Researcher: The target is the bacterial phosphatase NudJ: MAKREYPDCPRVGVGAVVVKEGRILLVQRAAEPNRGLWAIPGGSLELGETLKEGAEREVLEETGIVVNARHPVYAFDFFEKDREGKIRFHFVIVDLLADYVRGDLKAADDALDVRWLSPADLETVDLSASTAGILRHIKFHG

The starting minibinder is: SESLEEIVDELFEELFQGGDADDPSVFVRAMNELIEYYEREGMDEEEFEELLDELVRKYQERVAEKHQ

Folding the sequences together gives this model.
Amino acid sequence: MAKREYPDCPRVGVGAVVVKEGRILLVQRAAEPNRGLWAIPGGSLELGETLKEGAEREVLEETGIVVNARHPVYAFDFFEKDREGKIRFHFVIVDLLADYVRGDLKAADDALDVRWLSPADLETVDLSASTAGILRHIKFHG
Amino acid sequence: SESLEEIVDELFEELFQGGDADDPSVFVRAMNELIEYYEREGMDEEEFEELLDELVRKYQERVAEKHQ
């Protein structure tokens, strides 16, 4: 089983962009990387999953929301070194659009909080750099 | 014109030729080029999704072979 921290190879991760009624679904991360920052729901792609399956699973696990994942819209590298210069996290992340289907927000183990945030609400939270990037890429203006 | 499957195969052969099989920047570039192609040319969404899943699978296989 590939390790999440200090991996021996880059891992594939997925993120889900879920917009409903002018608000985007974000989670406040409970774990590193980016602990305490707000980000789109997402995580490691599991063996045997398609990109869509992984995105849908991560949204459900972290937020309680059922979505129908659509196509990818952006991919990027993410890595973070520790104080000694060793790679602690290394992901290739694929962000997908996803449509809300049903469910009520319920923050899960990997999320401290979960919210539907308007563009104005985003001024009140600290976004991860990658999430700020994808929001600019999709031109999220509310 | 060339099918997207042929494009994916060519991208993999060219981008990983002579380089490190686990080079994530090559994979990221290939993904974004295919995404841009889809957005520009407008193809069947299901076929596009299947080809992107194939790209991921091939990348994961190459990385696994390198690190065995």

Modeller: Every structure and effect described here comes from computational prediction, and none is measured.

Researcher: The first variant changes binder valine 56 to isoleucine. The valine touches target Val12 and Leu51. What's the predicted binding outcome?

Modeller: A reduction, and the binder has no reliable placement on the target. Isoleucine is just as hydrophobic but one carbon larger, so the fit here may be tight. The starting design remains the parent sequence.

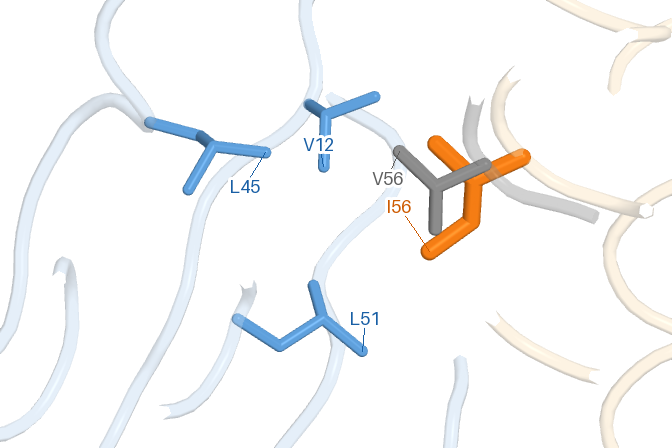
Valine 56 to isoleucine near target Val12, Leu45 and Leu51, with the old side chain gray, the new one orange and target residues blue. Dashes in these pictures mark polar contacts in a single prediction; the text counts only contacts that most of the models share.

Researcher: Binder Tyr59 also rests against target Val12. With tyrosine 59 to alanine, is the binder predicted to become less sticky?

Modeller: Yes, less sticky, with its position left uncertain. A methyl group probably can't cover the nonpolar surface that the ring does. The tyrosine stays.

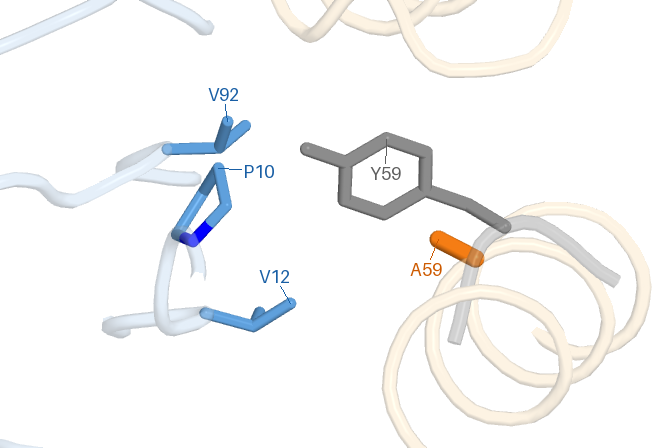
Tyrosine 59 to alanine, with target Pro10, Val12 and Val92.

Researcher: Binder Asp53 touches target Thr50 and hydrogen bonds to the backbone of Leu51. Is aspartate 53 to histidine predicted to be enhancing, neutral or detrimental?

Modeller: Detrimental, and no dependable complex emerges. A small carboxylate is well suited to accepting a backbone hydrogen bond, which a bulkier ring may be unable to reproduce. Aspartate is kept.

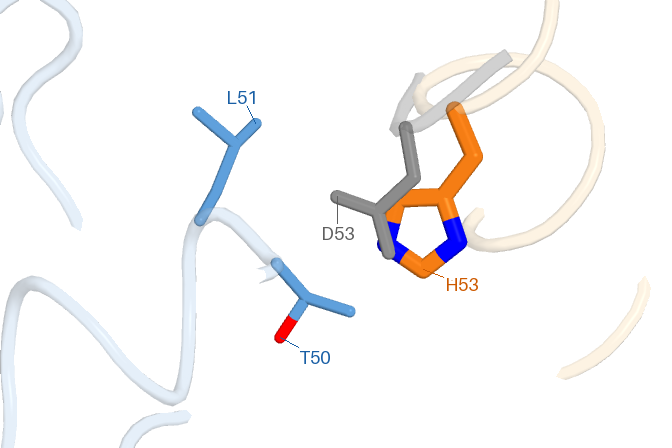
Aspartate 53 to histidine beside target Thr50 and Leu51.

Researcher: Binder Leu52 sits against target Pro72. What's the expected outcome of leucine 52 to lysine?

Modeller: A reduction. The docking is too uncertain to read contacts from, but a long, charged side chain plausibly fits poorly against the nonpolar proline ring. The edit is dropped.

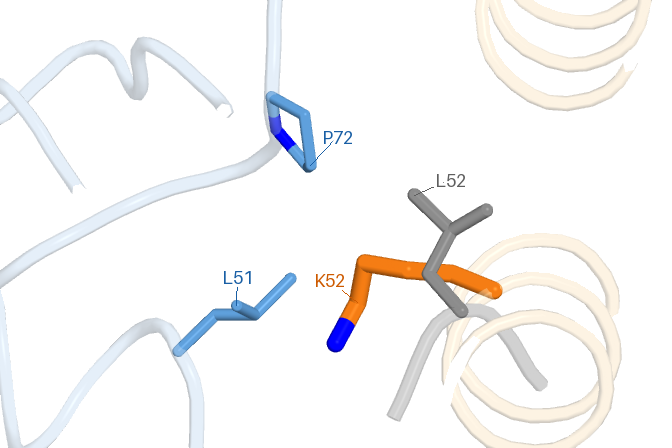
Leucine 52 to lysine near target Leu51 and Pro72.

Researcher: In the binder's second helix, Met31 meets Ala75 and Val94 on the target's strands. Does methionine 31 to tyrosine make it less sticky in the prediction?

Modeller: Yes, and the binding arrangement is unresolved. Methionine can bend to fit between small hydrophobic groups, whereas a rigid ring with a hydroxyl probably can't. The parent sequence is unchanged.

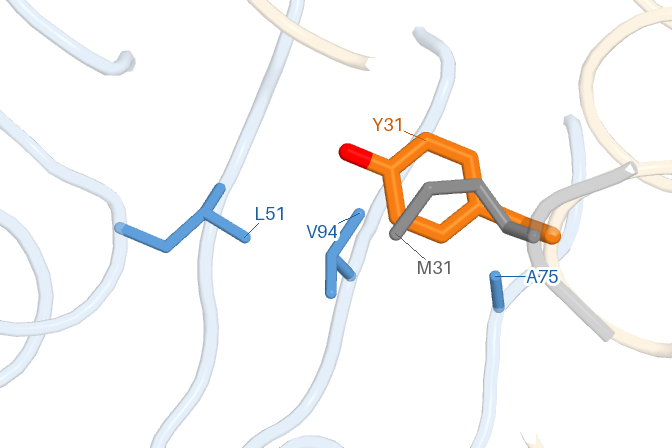
Methionine 31 to tyrosine among target Leu51, Ala75 and Val94.

Researcher: Lys66, late in the binder's third helix, has no consistent contact with the target. How would you classify the predicted effect of lysine 66 to glutamine?

Modeller: Enhancing, so this becomes the parent sequence. The glutamine doesn't engage the target either. Elsewhere, binder Val28 gains target Ala75 and binder Tyr59 gains target Val92. Any benefit seems indirect, and the contacts don't show how it arises.

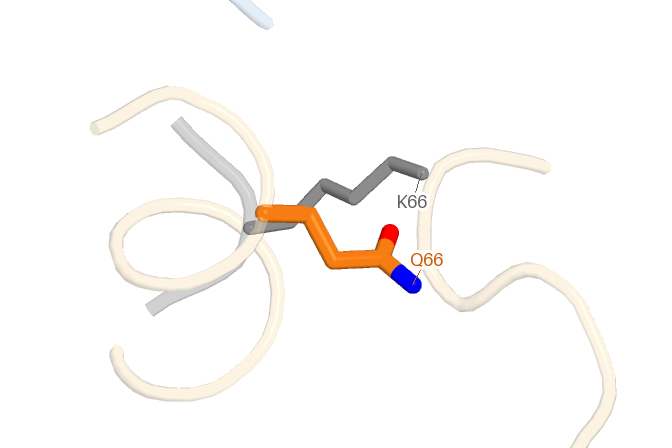
Lysine 66 to glutamine, with no target residue close enough to draw.

Researcher: Next come valine 28 to lysine, glutamate 45 to serine and glutamate 49 to methionine, together. Val28 touches target Ala75, Phe76, Asp77 and Val92. Both glutamates touch target His71, and Glu49 forms a salt bridge with target Lys52. What's the predicted outcome?

Modeller: A large reduction, so none is kept. Lys28 pairs with target Asp77 but loses Val92, and Ser45 falls out of contact. Met49 touches target Leu51, His71 and Pro72, without the salt bridge. Binder Tyr59 and Gln60 lose contacts too. Removing two acids near basic target residues could be costly, but no single edit can be blamed.

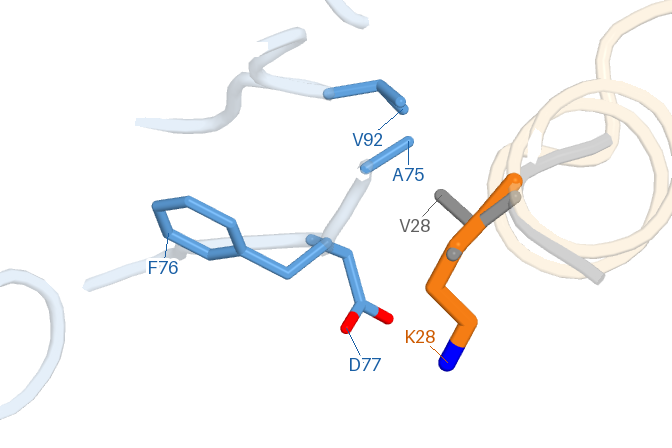
Valine 28 to lysine, with target Ala75, Phe76, Asp77 and Val92.

Researcher: Back to binder Leu52, against target Pro72. With leucine 52 to alanine, is the binder expected to become less sticky?

Modeller: No, stickier, and this is the new parent sequence. Alanine still reaches Pro72. Binder Phe27 gains target Val94, Phe48 gains Pro72 and Glu49 gains Arg70, though a few other contacts lapse. The smaller side chain probably lets its neighbours settle more snugly onto the target.

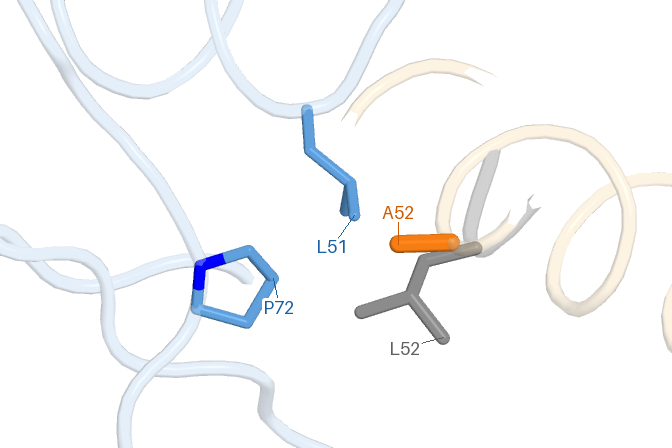
Leucine 52 to alanine beside target Leu51 and Pro72.

Researcher: Now serine 25 to lysine, glutamine 60 to arginine and histidine 67 to leucine. Ser25 has no regular partner, Gln60 just grazes target Val12 and Leu45, and His67 touches target Asp8 and Cys9. Is the predicted effect enhancing, neutral or detrimental?

Modeller: Enhancing, and all three enter the parent sequence. Lys25 forms a salt bridge with target Asp77. Arg60 lies against target Val12 and Leu45 and hydrogen bonds to the latter's backbone, while Leu67 keeps the histidine's partners. Either new polar link could help, but the credit can't be divided.

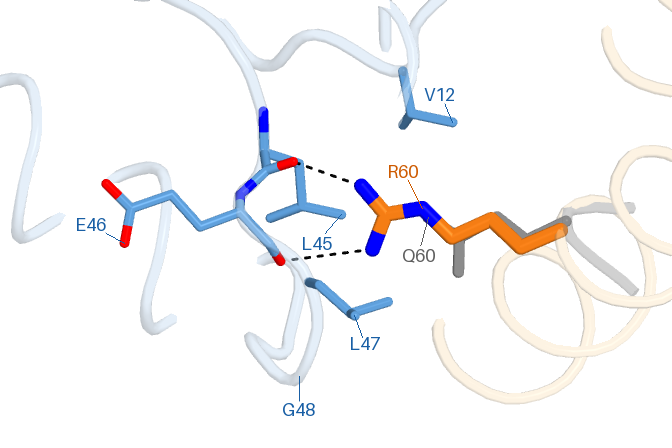
Glutamine 60 to arginine, with target Val12 and the loop from Leu45 to Gly48.

Researcher: Another variant combines proline 24 to leucine, alanine 52 to glutamine and arginine 60 to alanine. Pro24 touches target Pro10, Ala52 touches Pro72, and Arg60 has the contacts you just described. What happens to predicted binding?

Modeller: It falls sharply, and no trustworthy arrangement is found. Crowding at position 52 and losing the arginine's hydrogen bond are both plausible causes, though the edits aren't separated. All are discarded.

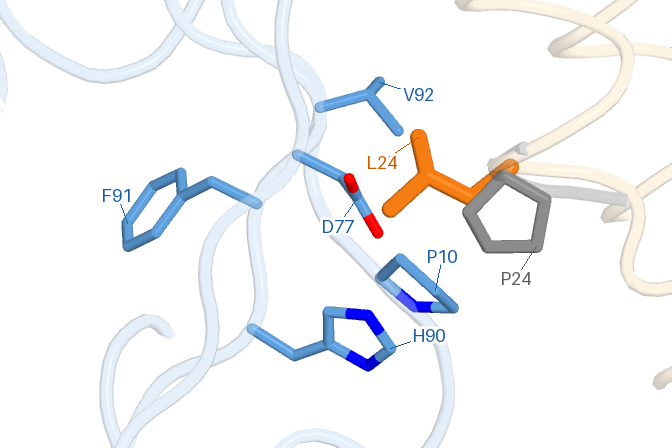
Proline 24 to leucine, laid onto the earlier design's pose, near target Pro10, Asp77, His90 and Val92.

Researcher: Take alanine 52 to phenylalanine alone, at that same contact with target Pro72. Is the binder predicted to become less sticky?

Modeller: Yes, much less. The ring reaches target Leu51 and Val94 as well as Pro72, but binder Phe27 loses Val94, Met31 loses Pro72 and Lys25 loses its close fit with Asp77. It seems to gain contacts by displacing its neighbours, so alanine stays.

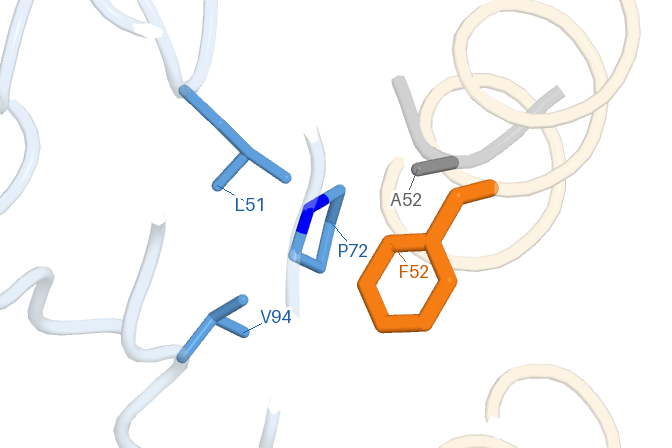
Alanine 52 to phenylalanine among target Leu51, Pro72 and Val94.

Researcher: Binder Val28 now touches target Phe76 and Asp77. How does valine 28 to alanine affect predicted affinity?

Modeller: It's neutral. Alanine meets target Ala75 and Phe76. Binder Pro24 gains target His90 and Asn32 gains Tyr74, while Met31 loses Val94. These small shifts may cancel out, and the parent sequence keeps valine.

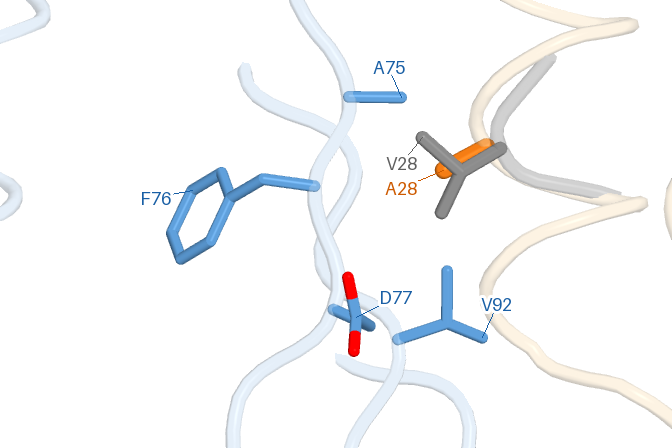
Valine 28 to alanine, with target Ala75, Phe76, Asp77 and Val92.

Researcher: Binder Pro24, in the second helix, touches only target Pro10. What's the predicted outcome of proline 24 to tryptophan?

Modeller: An improvement, giving a new parent sequence. Tryptophan spans target Pro10, Asp77, His90 and Val92, probably covering surface that proline leaves open. Binder Val28 regains Val92, and Tyr59 hydrogen bonds to the backbone of target Pro10. The salt bridge from binder Lys25 to Asp77 disappears, so it looks dispensable here.

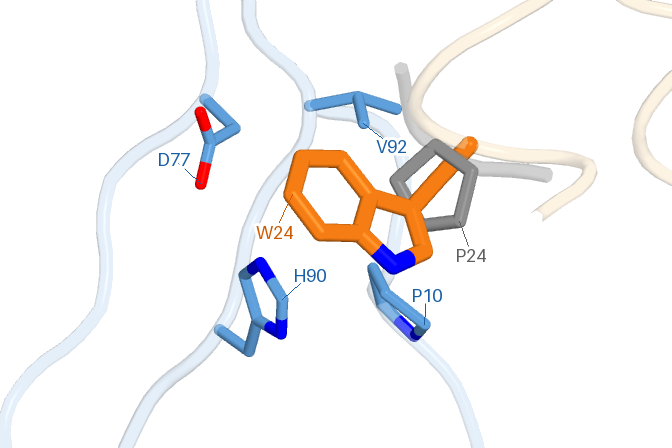
Proline 24 to tryptophan among target Pro10, Asp77, His90 and Val92.

Researcher: Binder Ala52 still rests on target Pro72. Does alanine 52 to histidine make the modelled binder less sticky?

Modeller: Yes, far less, with no settled position on the target. Leucine, lysine, phenylalanine and histidine all compare poorly with alanine, directly or through an earlier parent sequence. Their chemistry differs widely, which points to size as the problem. Alanine remains.

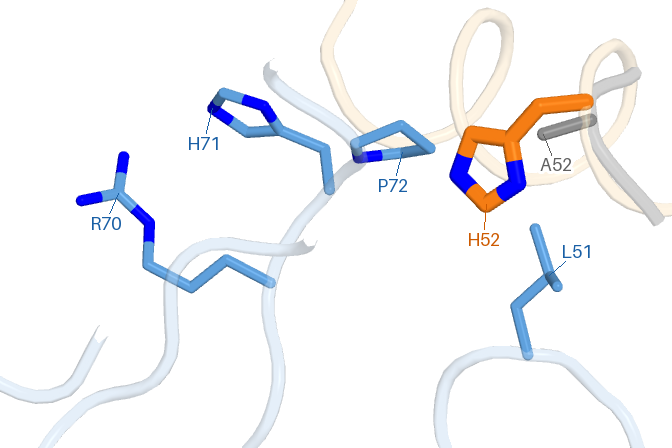
Alanine 52 to histidine near target Leu51, Arg70, His71 and Pro72.

Researcher: Leu67, near the binder's C-terminus, touches target Asp8. How would you classify leucine 67 to valine in the prediction?

Modeller: Neutral. The shorter valine only brushes Asp8. A hydrocarbon side chain probably gains little from an acidic loop residue anyway. The leucine is retained.

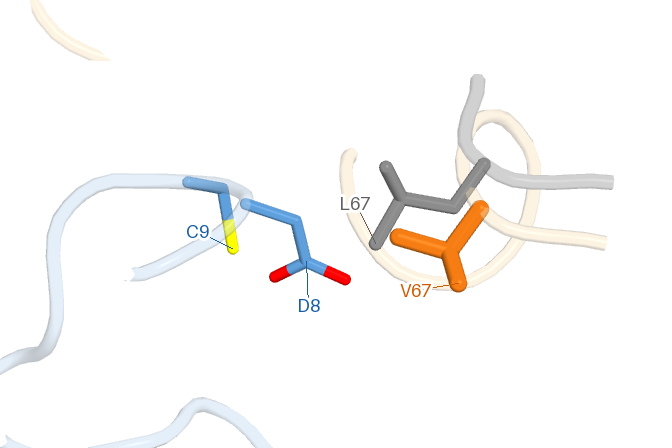
Leucine 67 to valine beside target Asp8 and Cys9.

Researcher: Binder Val28 currently lies against target Phe76 and Val92. What's the expected binding outcome of valine 28 to tyrosine?

Modeller: No meaningful shift, so valine stays. Tyrosine adds target Ala75 and Asp77, binder Trp24 hydrogen bonds to Asp77, and binder Asn32 picks up target Tyr74. The extra contacts bring no predicted gain. Since alanine is also neutral, this position seems tolerant of size.

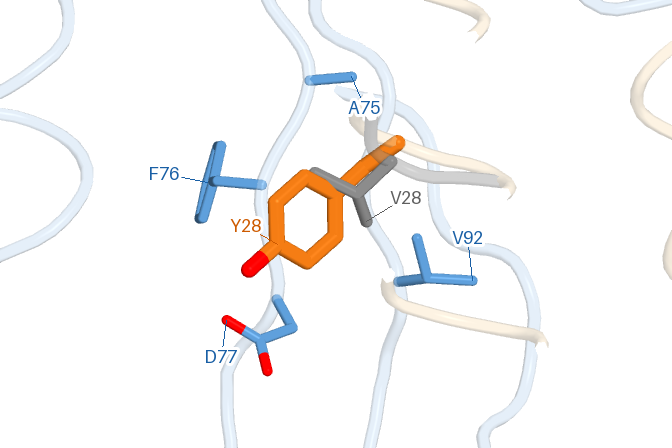
Valine 28 to tyrosine, with target Ala75, Phe76, Asp77 and Val92.

Researcher: With leucine 67 to alanine, at the binder's contact with target Asp8, does predicted stickiness drop?

Modeller: No, it's about equally sticky, although alanine makes no lasting contact. That suggests Leu67 contributes little, and that the earlier gain from three edits owes more to the other two. The parent sequence stands.

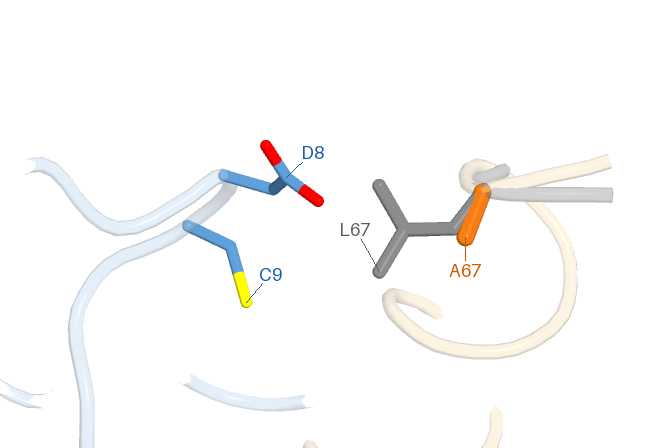
Leucine 67 to alanine near target Asp8 and Cys9.

Researcher: Binder Phe27 sits against target Val92 and Val94. Is phenylalanine 27 to tryptophan predicted to be enhancing, neutral or detrimental?

Modeller: Detrimental, so phenylalanine is kept. Tryptophan touches the same valines, while binder Met31 loses target Pro72. The larger ring finds no new partner and may disturb the fit next door.

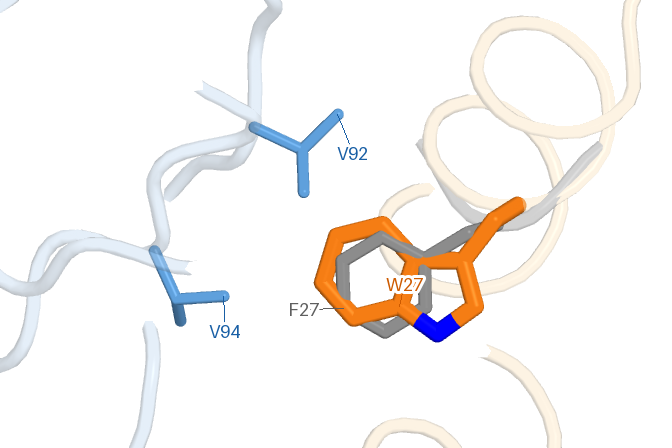
Phenylalanine 27 to tryptophan against target Val92 and Val94.

Researcher: Which design comes out best overall?

Modeller: The one carrying Trp24, Lys25, Ala52, Arg60, Gln66 and Leu67. It is predicted to bind far better than the start, with a confidently modelled interface. Its sequence is: SESLEEIVDELFEELFQGGDADDWKVFVRAMNELIEYYEREGMDEEEFEELADELVRKYRERVAEQLQ

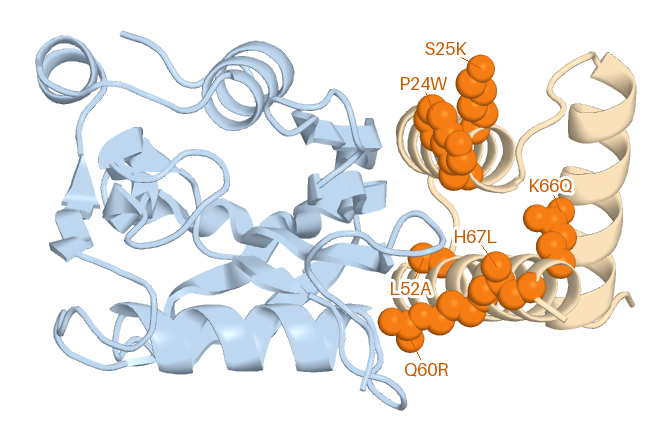
The whole final complex, with the target pale blue, the binder pale orange and side chains that differ from the start as orange spheres.

Researcher: What does this target want from a binder?

Modeller: The predictions favor two helices laying closely fitted hydrophobic side chains across the target's strands and neighbouring loops. On the binder's second helix, that means a broad ring at 24, between target Pro10 and His90, phenylalanine at 27 against Val92 and Val94, and flexible methionine at 31. On the third, it means small alanine at 52 over target Pro72, with valine at 56 and tyrosine at 59 around target Val12.

Polar links to the target's backbone complete the modelled interface: binder Asp53 to Leu51, Arg60 to Leu45, Tyr59 to Pro10 and Asn32 to Ala75. Binder Glu45 and Glu49 face target Arg70 and His71. Asn32 is never varied, and Arg60 and the glutamates change only alongside other edits, so their individual worth is less certain. Glutamine is favored over lysine at 66 for unclear reasons, while 28 and 67 accept several sizes.

The predictions argue against added bulk at binder positions 27, 31, 56 and especially 52, against trimming Tyr59, and against trading Asp53 for histidine. Extra contacts alone are a poor guide here, particularly when they cost the neighbouring residues theirs.